Mutating a helical minibinder against a Pseudomonas type 1 fimbrial protein

The site on this Pseudomonas type 1 fimbrial protein posed a problem of mixed chemistry. Loops rich in serine and threonine lay beside nonpolar side chains, strands bearing arginines and a helix bearing a glutamate. A binder has to cover the nonpolar parts of such a surface while leaving its polar and charged groups with partners or with access to water.

Target sequence: MLIRTLPFLLAIATSLAINTAQAATNGSLNFTGQVNAGTCDLVAGDVNRTVTLPTVKIPDFESSSQAGAIDFEMSAECETDIRNVIFLFTGTPSTASPTLFSNTGTSDGTALWLRGRAPISSATIPANGTEAERSRTIATSNKKAVIPLRASYHKTGVPITAGTFASTMTVSITYN

Starting binder, 64 residues: DKEEEYKALLEDLEKNAGEYQGIIGAVYRKATGKEENTLEEDLKIMKIFKKIRNAVAEELKKAQ

Folding the sequences together gives this model.
């Protein structure tokens, strides 16, 4: 008697589980996913960019505080949802003239003067400035943001000596 | 009311400092007939901008 009732109770428990699965005549279909914002990248030629200043001579600084100006551009390529690119310049201030970027070459008495060019602000990008003062916002056009720049040697107030000139900075982009 | 306006203005000045300094520089070049500012002139413009920013910060402080 007890042995026949135990298989029946097990069959009832199994039937309740099976009946629960069979009782579902409708169900939920759920979809999940993610939509990310687009991105920007510096163009390949600007990731590790070298800008060679014109060769200058010490006498070139007799009539001007700066010499050897060169115009160049940097570019970011963006996906279509990006409206603005913010270029941030970060480097070591010159000890003698901290708004200028330090020269790590063997020459003394000059440092790097960096500024924008029209159509953007031509104001100095100060090496000792805040992030905002060292930043320039460029609107995207045709999936690109192009920042027009000018660099030159500038007197620091220390006597100028012949030698090599080098200055290194980081260019960072953010975008929105 | 006034606090929110000064706070928004201060945030805009700080976020866009380079652009505002450029505007001051453009006005200065037009007034003096120059094509480019010297580094020394840009340093003066940065000081002028700091005075403007600090005046707004002081007004925000009064409004709080």
């Amino acid at each position: 008697m007890l042995i026949r009732t135990l298989p029946f109770l097990l069959a009832i428990a199994t039937s309740l589980a099976i009946n629960t699965a069979q009782a579902a005549t409708n169900g939920s279909l759920n979809f999940t996913g993610q939509v990310n914002a687009g991105t920007c990248d510096l163009v390949a030629g600007d990731v590790n960019r070298t800008v060679t200043l014109p060769t200058v001579k010490i006498p070139d600084f007799e009539s001007s505080s700066q010499a050897g100006a060169i115009d160049f551009e940097m570019s970011a390529e963006c996906e279509t949802d990006i409206r603005n690119v913010i270029f941030l310049f970060t480097g070591t201030p010159s000890t003698a003239s901290p708004t200028l970027f330090s020269n790590t070459g063997t020459s003394d008495g000059t440092a790097l003067w960096l500024r924008g060019r029209a159509p953007i602000s031509s104001a100095t990008i100060p090496a000792n400035g805040t992030e905002a003062e060292r930043s320039r916002t460029i609107a995207t056009s045709n999936k690109k943001a192009v920042i027009p720049l000018r660099a030159s040697y500038h007197k620091t107030g220390v006597p100028i000596t012949a030698g090599t000139f080098a200055s290194t900075m980081t260019v960072s982009i953010t975008y929105n | 009311d006034k606090e929110e306006e000064y706070k928004a203005l201060l945030e805009d000045l700080e976020k866009n400092a380079g652009e505002y300094q450029g505007i001051i520089g453009a006005v200065y070049r037009k007034a003096t007939g120059k094509e480019e500012n010297t580094l020394e002139e840009d340093l003066k413009i940065m000081k002028i901008f700091k005075k403007i920013r600090n005046a707004v910060a002081e007004e925000l402080k009064k409004a709080q």

In the starting model, the binder's second helix lay against target Ser122, Ala132 and Glu133. The loop after it reached target Arg150, and the third helix met target Thr99, Leu100, Trp113, Thr124, Pro126 and His154.

All structures and outcomes were computed rather than measured, with each change in predicted binding reflecting how a model rated that mutant's interface. Each mutant was made from the incumbent, the best design up to that point, and compared with it. All mutations were in the binder.

1. Glu14→Arg reversed the charge of a first-helix residue that only grazed target Ala132. The mutant ranked about level with the incumbent and was not kept. Arginine made the same marginal contact, which suggested that the position lay too far toward the edge of the interface for its charge to matter much.

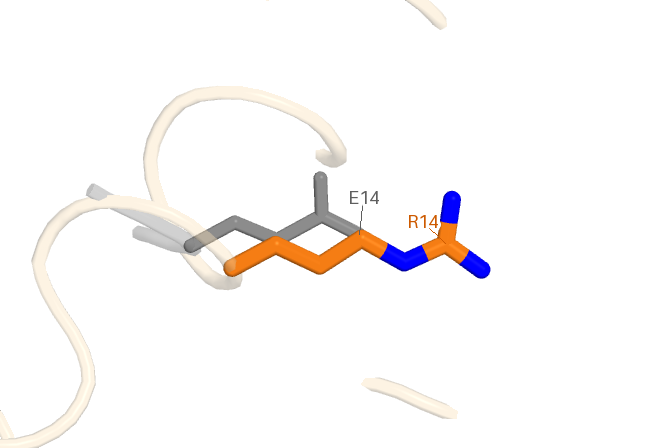
Binder mutation Glu14→Arg, with the old side chain gray and the new one orange; target residues, blue in the close-ups, are too distant to appear here. These views use one predicted model apiece and draw its polar contacts as dashes; only those that persist from model to model count as bonds in the text.

2. Leu39→Val shortened a third-helix side chain that nestled among target Thr99, Leu100, Trp113, Thr124 and His154. The calculation disfavored the mutant and could not place it reliably on the target. Valine is still hydrophobic but branches closer to the backbone, so it may have fitted this patch less well.

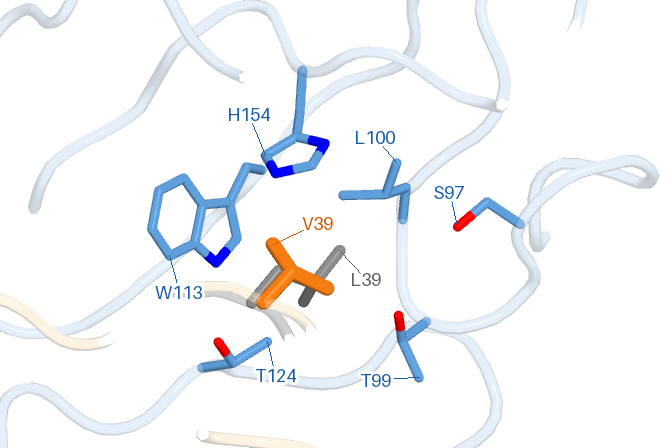
Leu39→Val, laid onto the earlier design's pose, with target Ser97, Thr99, Leu100, Trp113, Thr124 and His154.

3. Leu39→Pro put a compact ring in place of the same leucine, which lay against target Leu100, Trp113 and their neighbors. The ranking was essentially unchanged, and leucine stayed. The mutant's binding geometry was uncertain, so contacts could not explain the tie or show that proline filled the same space.

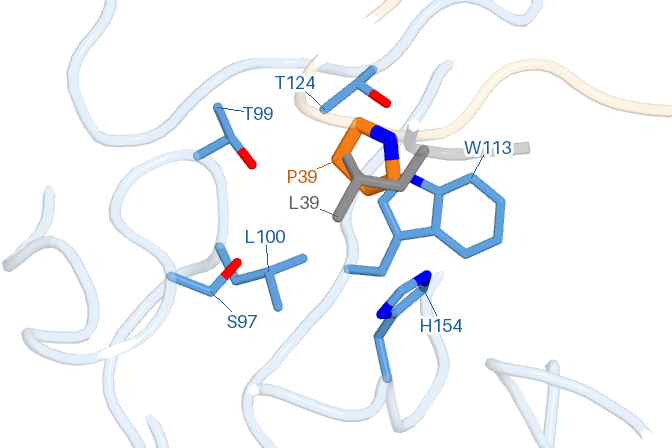
Leu39→Pro among target Ser97, Thr99, Leu100, Trp113, Thr124 and His154.

4. Gln21→Glu turned an amide into an acid in the second helix, where glutamine had rested against target Glu133 and hydrogen-bonded to it. The calculation had no clear preference, and the incumbent stood. Glutamate still lay against Glu133, but with like charges close together in place of the hydrogen bond. That bond therefore seemed to have contributed little.

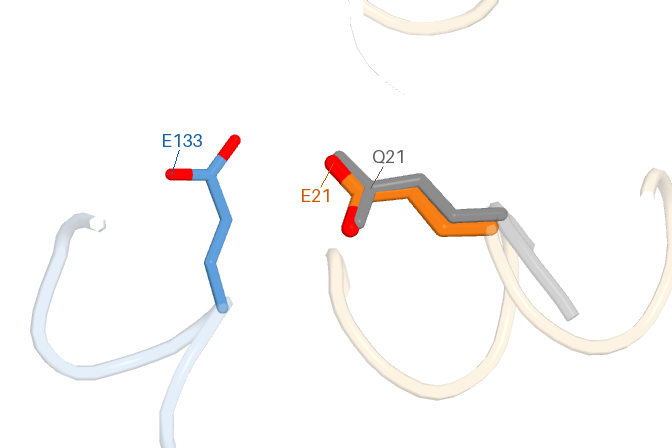
Gln21→Glu beside target Glu133.

5. Leu43→Phe enlarged a third-helix residue that leaned on target Thr99. This mutant ranked lower. No dependable model of the complex emerged, leaving only the conjecture that a rigid aromatic ring was hard to accommodate beside the small, partly polar threonine.

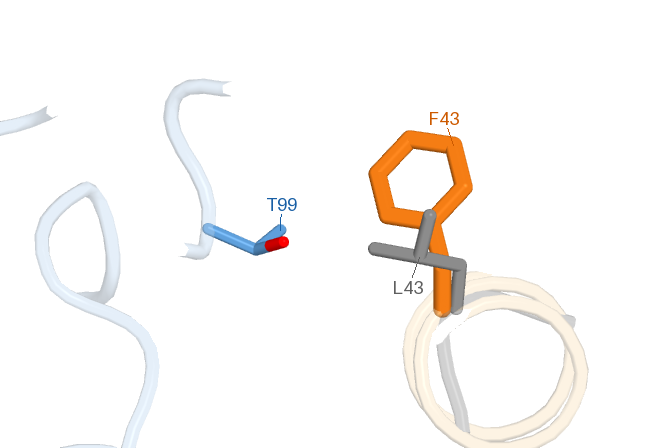
Leu43→Phe beside target Thr99.

6. Glu19→His replaced a second-helix acid that made glancing contact with target Thr137. The mutant was neither favored nor disfavored, and was set aside. Histidine found no consistent partner on the target, so neither side chain appeared to do much for the interface.

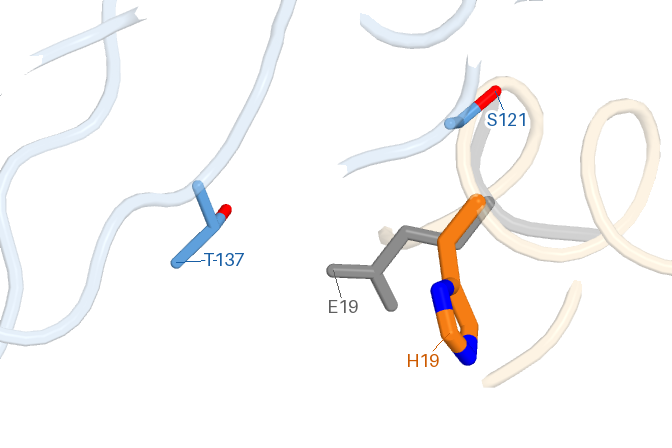
Glu19→His with target Ser121 and Thr137.

7. Leu39→Ala cut the leucine lying against target Thr99, Leu100, Trp113, Thr124 and His154 back to a methyl group. The design ranked lower than the incumbent, and its position on the target was unresolved. Alanine generally suits helices, so lost nonpolar contact seemed a likelier cause than damage to the helix.

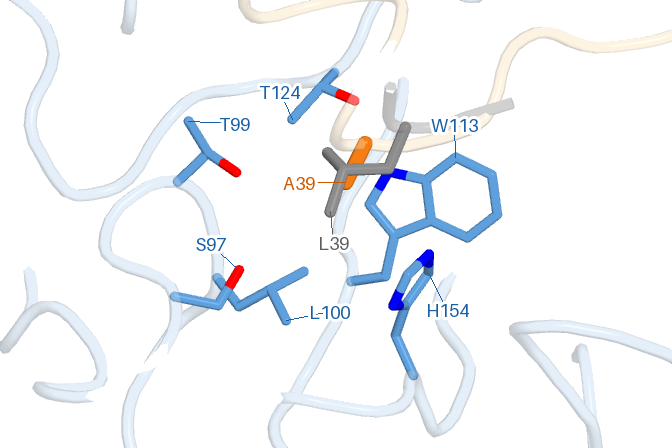
Leu39→Ala facing the target patch that includes Leu100, Trp113 and His154.

8. Leu39→Gln exchanged the leucine on the target's Leu100 and Trp113 patch for a polar residue of roughly similar size. It was disfavored by the calculation, again without a trustworthy bound arrangement. Size alone appeared insufficient, perhaps because an amide is costly to remove from water unless it finds hydrogen-bond partners.

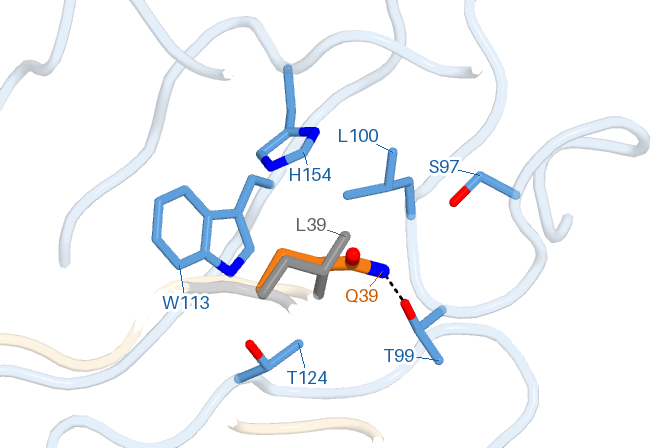
Leu39→Gln with target Ser97, Thr99, Leu100, Trp113, Thr124 and His154.

9. Asn37→Ala removed the amide from a binder loop residue that brushed target Trp113. The ranking stayed about where it was, and asparagine was retained. Alanine made faint contact with target Trp113 and Arg115, and the amide seemed dispensable.

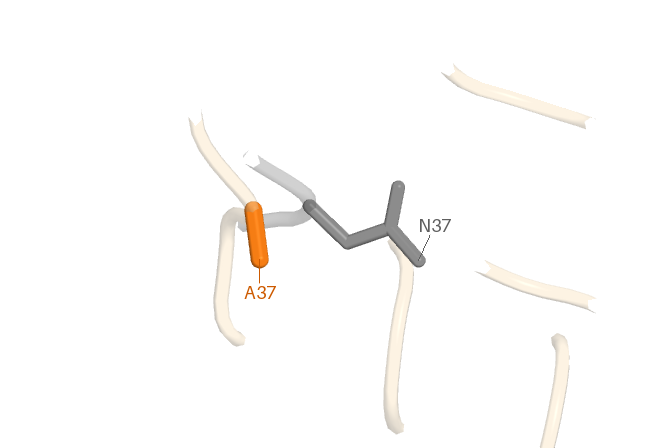
Asn37→Ala, with no target residue near enough to be drawn.

10. Gln21→Phe placed an aromatic ring where glutamine had both touched and hydrogen-bonded to target Glu133. The calculation favored the mutant, which became the incumbent. Phenylalanine lay against Glu133 without the hydrogen bond. Glutamate has nonpolar methylene groups beneath its charged tip, and a broad ring plausibly covered this part of the target better than glutamine or glutamate had.

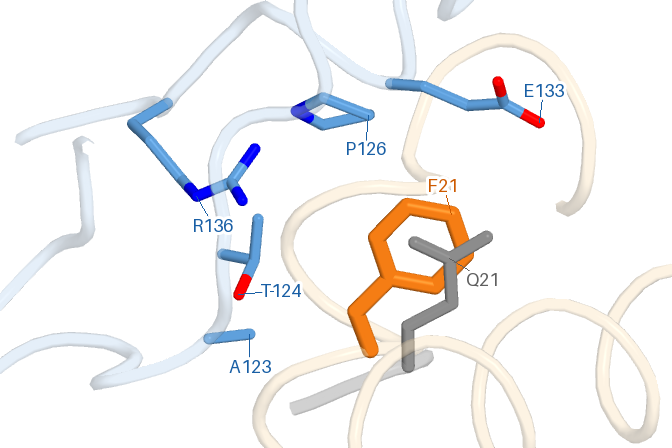
Gln21→Phe with target Ala123, Thr124, Pro126, Glu133 and Arg136.

11. Phe21→Ala removed the new ring from its place against target Glu133. The mutant ranked far lower, and phenylalanine stayed. Alanine only just reached target Ala123, and binder Met46 lost its contact with target Thr124. Bulk at position 21 thus appeared to fill space locally and perhaps also to help seat the third helix.

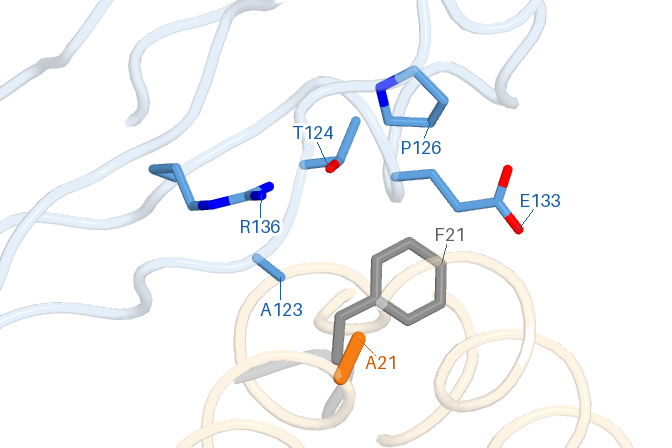
Phe21→Ala with target Ala123, Thr124, Pro126, Glu133 and Arg136.

12. Gly18→Leu added a side chain to a second-helix residue whose backbone hydrogen-bonded to the backbone of target Ala132. The calculation strongly disfavored it and settled on no reliable placement of the binder. Glycine probably allowed the main chains to approach more closely than a leucine would permit, although no clash could be confirmed.

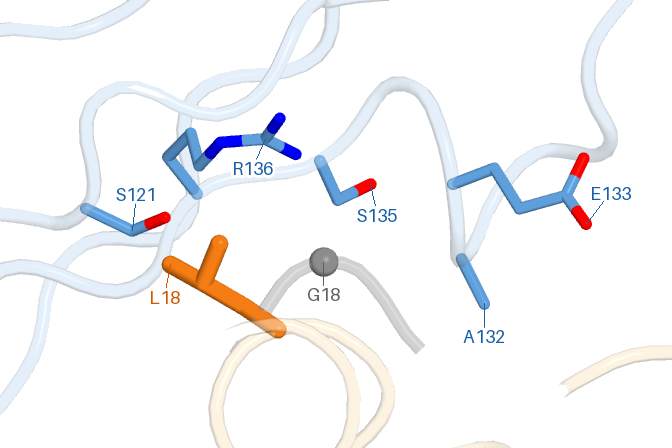
Gly18→Leu among target Ser121, Ala132, Glu133, Ser135 and Arg136.

13. Leu43→Glu introduced an acid where leucine had rested on target Thr99. This design ranked higher and became the incumbent, carrying Phe21 and Glu43. Glutamate kept the contact with Thr99 and added a hydrogen bond to it, plausibly suiting a threonine, with its methyl and hydroxyl groups, better than leucine or phenylalanine could. Other shifts may also have mattered. The backbone of binder Gly18 traded its hydrogen bond to target Ala132 for one to Ser121, and binder Leu39 and Met46 no longer pressed on target Thr124.

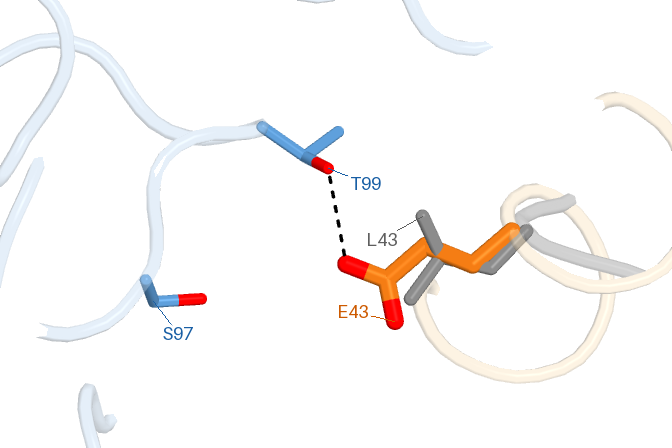
Leu43→Glu beside target Ser97 and Thr99.

14. Asn37→Phe put a large ring at the loop position that skimmed target Trp113. The mutant was disfavored. Phenylalanine made only slight contact with target Trp113 and Arg115, much as alanine had, while binder Arg29 lost its hydrogen bond to the backbone of target Ser122. The added bulk may have disturbed the loop without gaining useful packing.

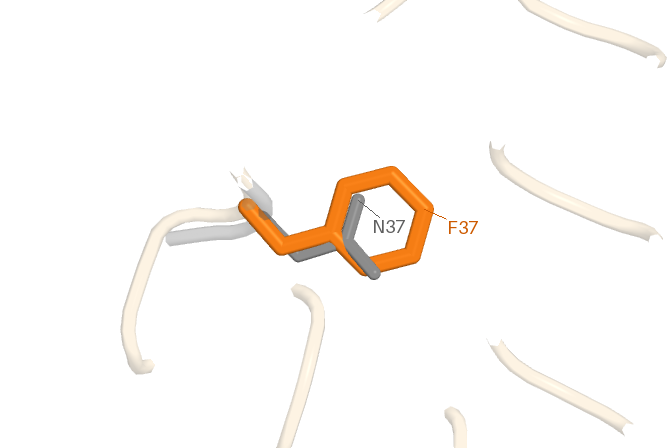
Asn37→Phe, with no target residue within drawing distance.

15. Ala17→Phe enlarged a small second-helix residue that sat against target Ala132 and Glu133. It ranked lower than the incumbent. The ring touched the same residues, but contacts around it were rearranged. Binder Phe21 moved from target Glu133 to Ala123, and the backbone of binder Gly22 lost its hydrogen bond to target Ser121. Binder Arg29 bonded to the side chain of target Ser122 instead of its backbone, and binder Arg53 gained a salt bridge to target Glu133. The larger residue probably shifted the helix at a cost that the new contacts did not repay.

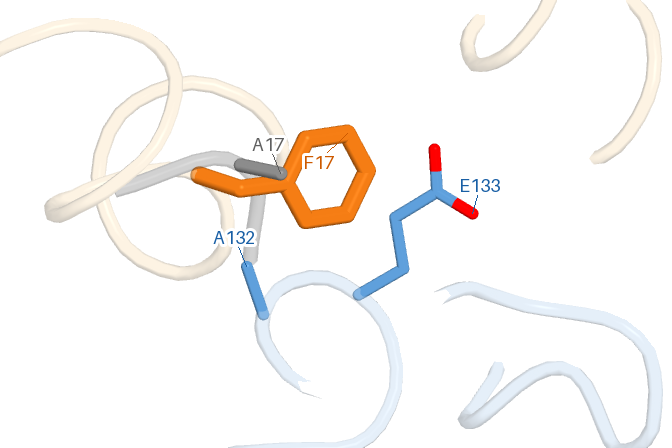
Ala17→Phe against target Ala132 and Glu133.

16. Ala17→Pro replaced that same alanine, against target Ala132 and Glu133, with a residue that constrains the backbone. The mutant was favored by the calculation, and Pro17 joined Phe21 and Glu43 in the incumbent. Proline kept alanine's partners, while binder Arg29 lost its hydrogen bond to the backbone of target Ser122, so the contacts alone did not explain the gain. Proline is often well suited to the beginning of a helix, and it may have steadied this segment while fitting compactly against the target.

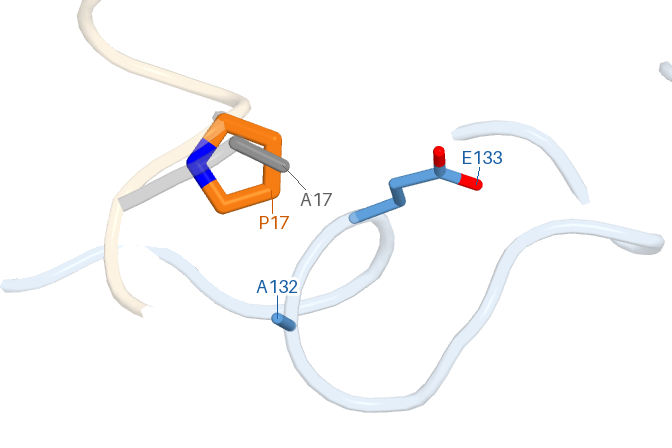
Ala17→Pro against target Ala132 and Glu133.

17. Leu39→Trp substituted a much larger side chain for the leucine, which now contacted target Thr99, Leu100, Trp113 and His154. The result ranked far lower. Tryptophan lay against target Ser97, Leu100, Trp113 and His154 and hydrogen-bonded to Thr99, contacts that gave no obvious reason for the drop. The indole may have been too large to sit there without straining the rest of the interface.

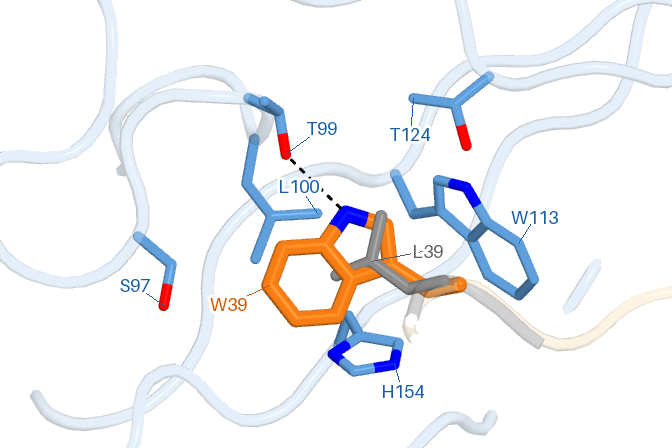
Leu39→Trp among target Ser97, Thr99, Leu100, Trp113, Thr124 and His154.

18. Glu36→Val removed the charge from a binder loop residue that formed salt bridges with target Arg115 and Arg150. The calculation disfavored the mutant, and glutamate was kept. Valine scarcely reached Arg115, although binder Leu39 regained contact with target Thr124. Loss of the charge pairing was the likeliest cause, since a short hydrocarbon cannot replace a carboxylate as a partner for arginine.

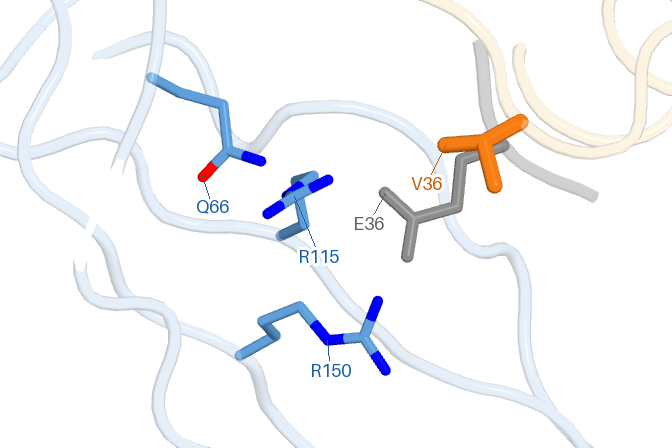
Glu36→Val with target Gln66, Arg115 and Arg150.

The best design overall was mutant 16, which combined Ala17→Pro, Gln21→Phe and Leu43→Glu. It ranked far higher than the starting binder, and its interface was predicted with confidence.

Final binder sequence: DKEEEYKALLEDLEKNPGEYFGIIGAVYRKATGKEENTLEEDEKIMKIFKKIRNAVAEELKKAQ

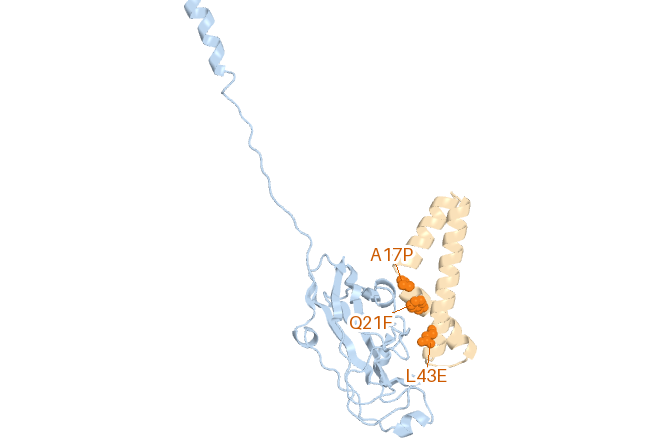
The whole final complex, with the target pale blue, the binder pale orange and the side chains that differ from the start shown as orange spheres.

Along the binder's second helix, the predictions favored compact residues beside a large one. Position 17, against target Ala132 and Glu133, did best with proline. Position 21 did best with phenylalanine, which lay against target Ala123 and Glu133 in the final model. The backbones of binder Gly18 and Gly22 hydrogen-bonded to target Ser121, consistent with a need for close approach there.

In the loop and third helix, the predictions favored acids on either side of a medium-sized hydrophobic residue. Binder Glu36 paired with target Arg115 and Arg150, and binder Glu43 offered target Thr99 both packing and a hydrogen bond. Between them, Leu39 covered target Thr99, Leu100, Trp113 and His154. No replacement improved on that leucine, and only proline tied with it, in an uncertain geometry. Binder Arg29, Asp42 and Met46 completed the interface at target Ser122, Thr124 and Pro126 respectively, but like Gly22 they were never mutated, so their importance remained untested.

The substitutions tried at binder positions 14 and 19 made little difference. For predicted binding, the changes to avoid were bulky side chains at 17, 18 and 37, loss of the ring at 21, loss of the acid at 36, an aromatic ring at 43, and valine, alanine, glutamine or especially tryptophan at 39.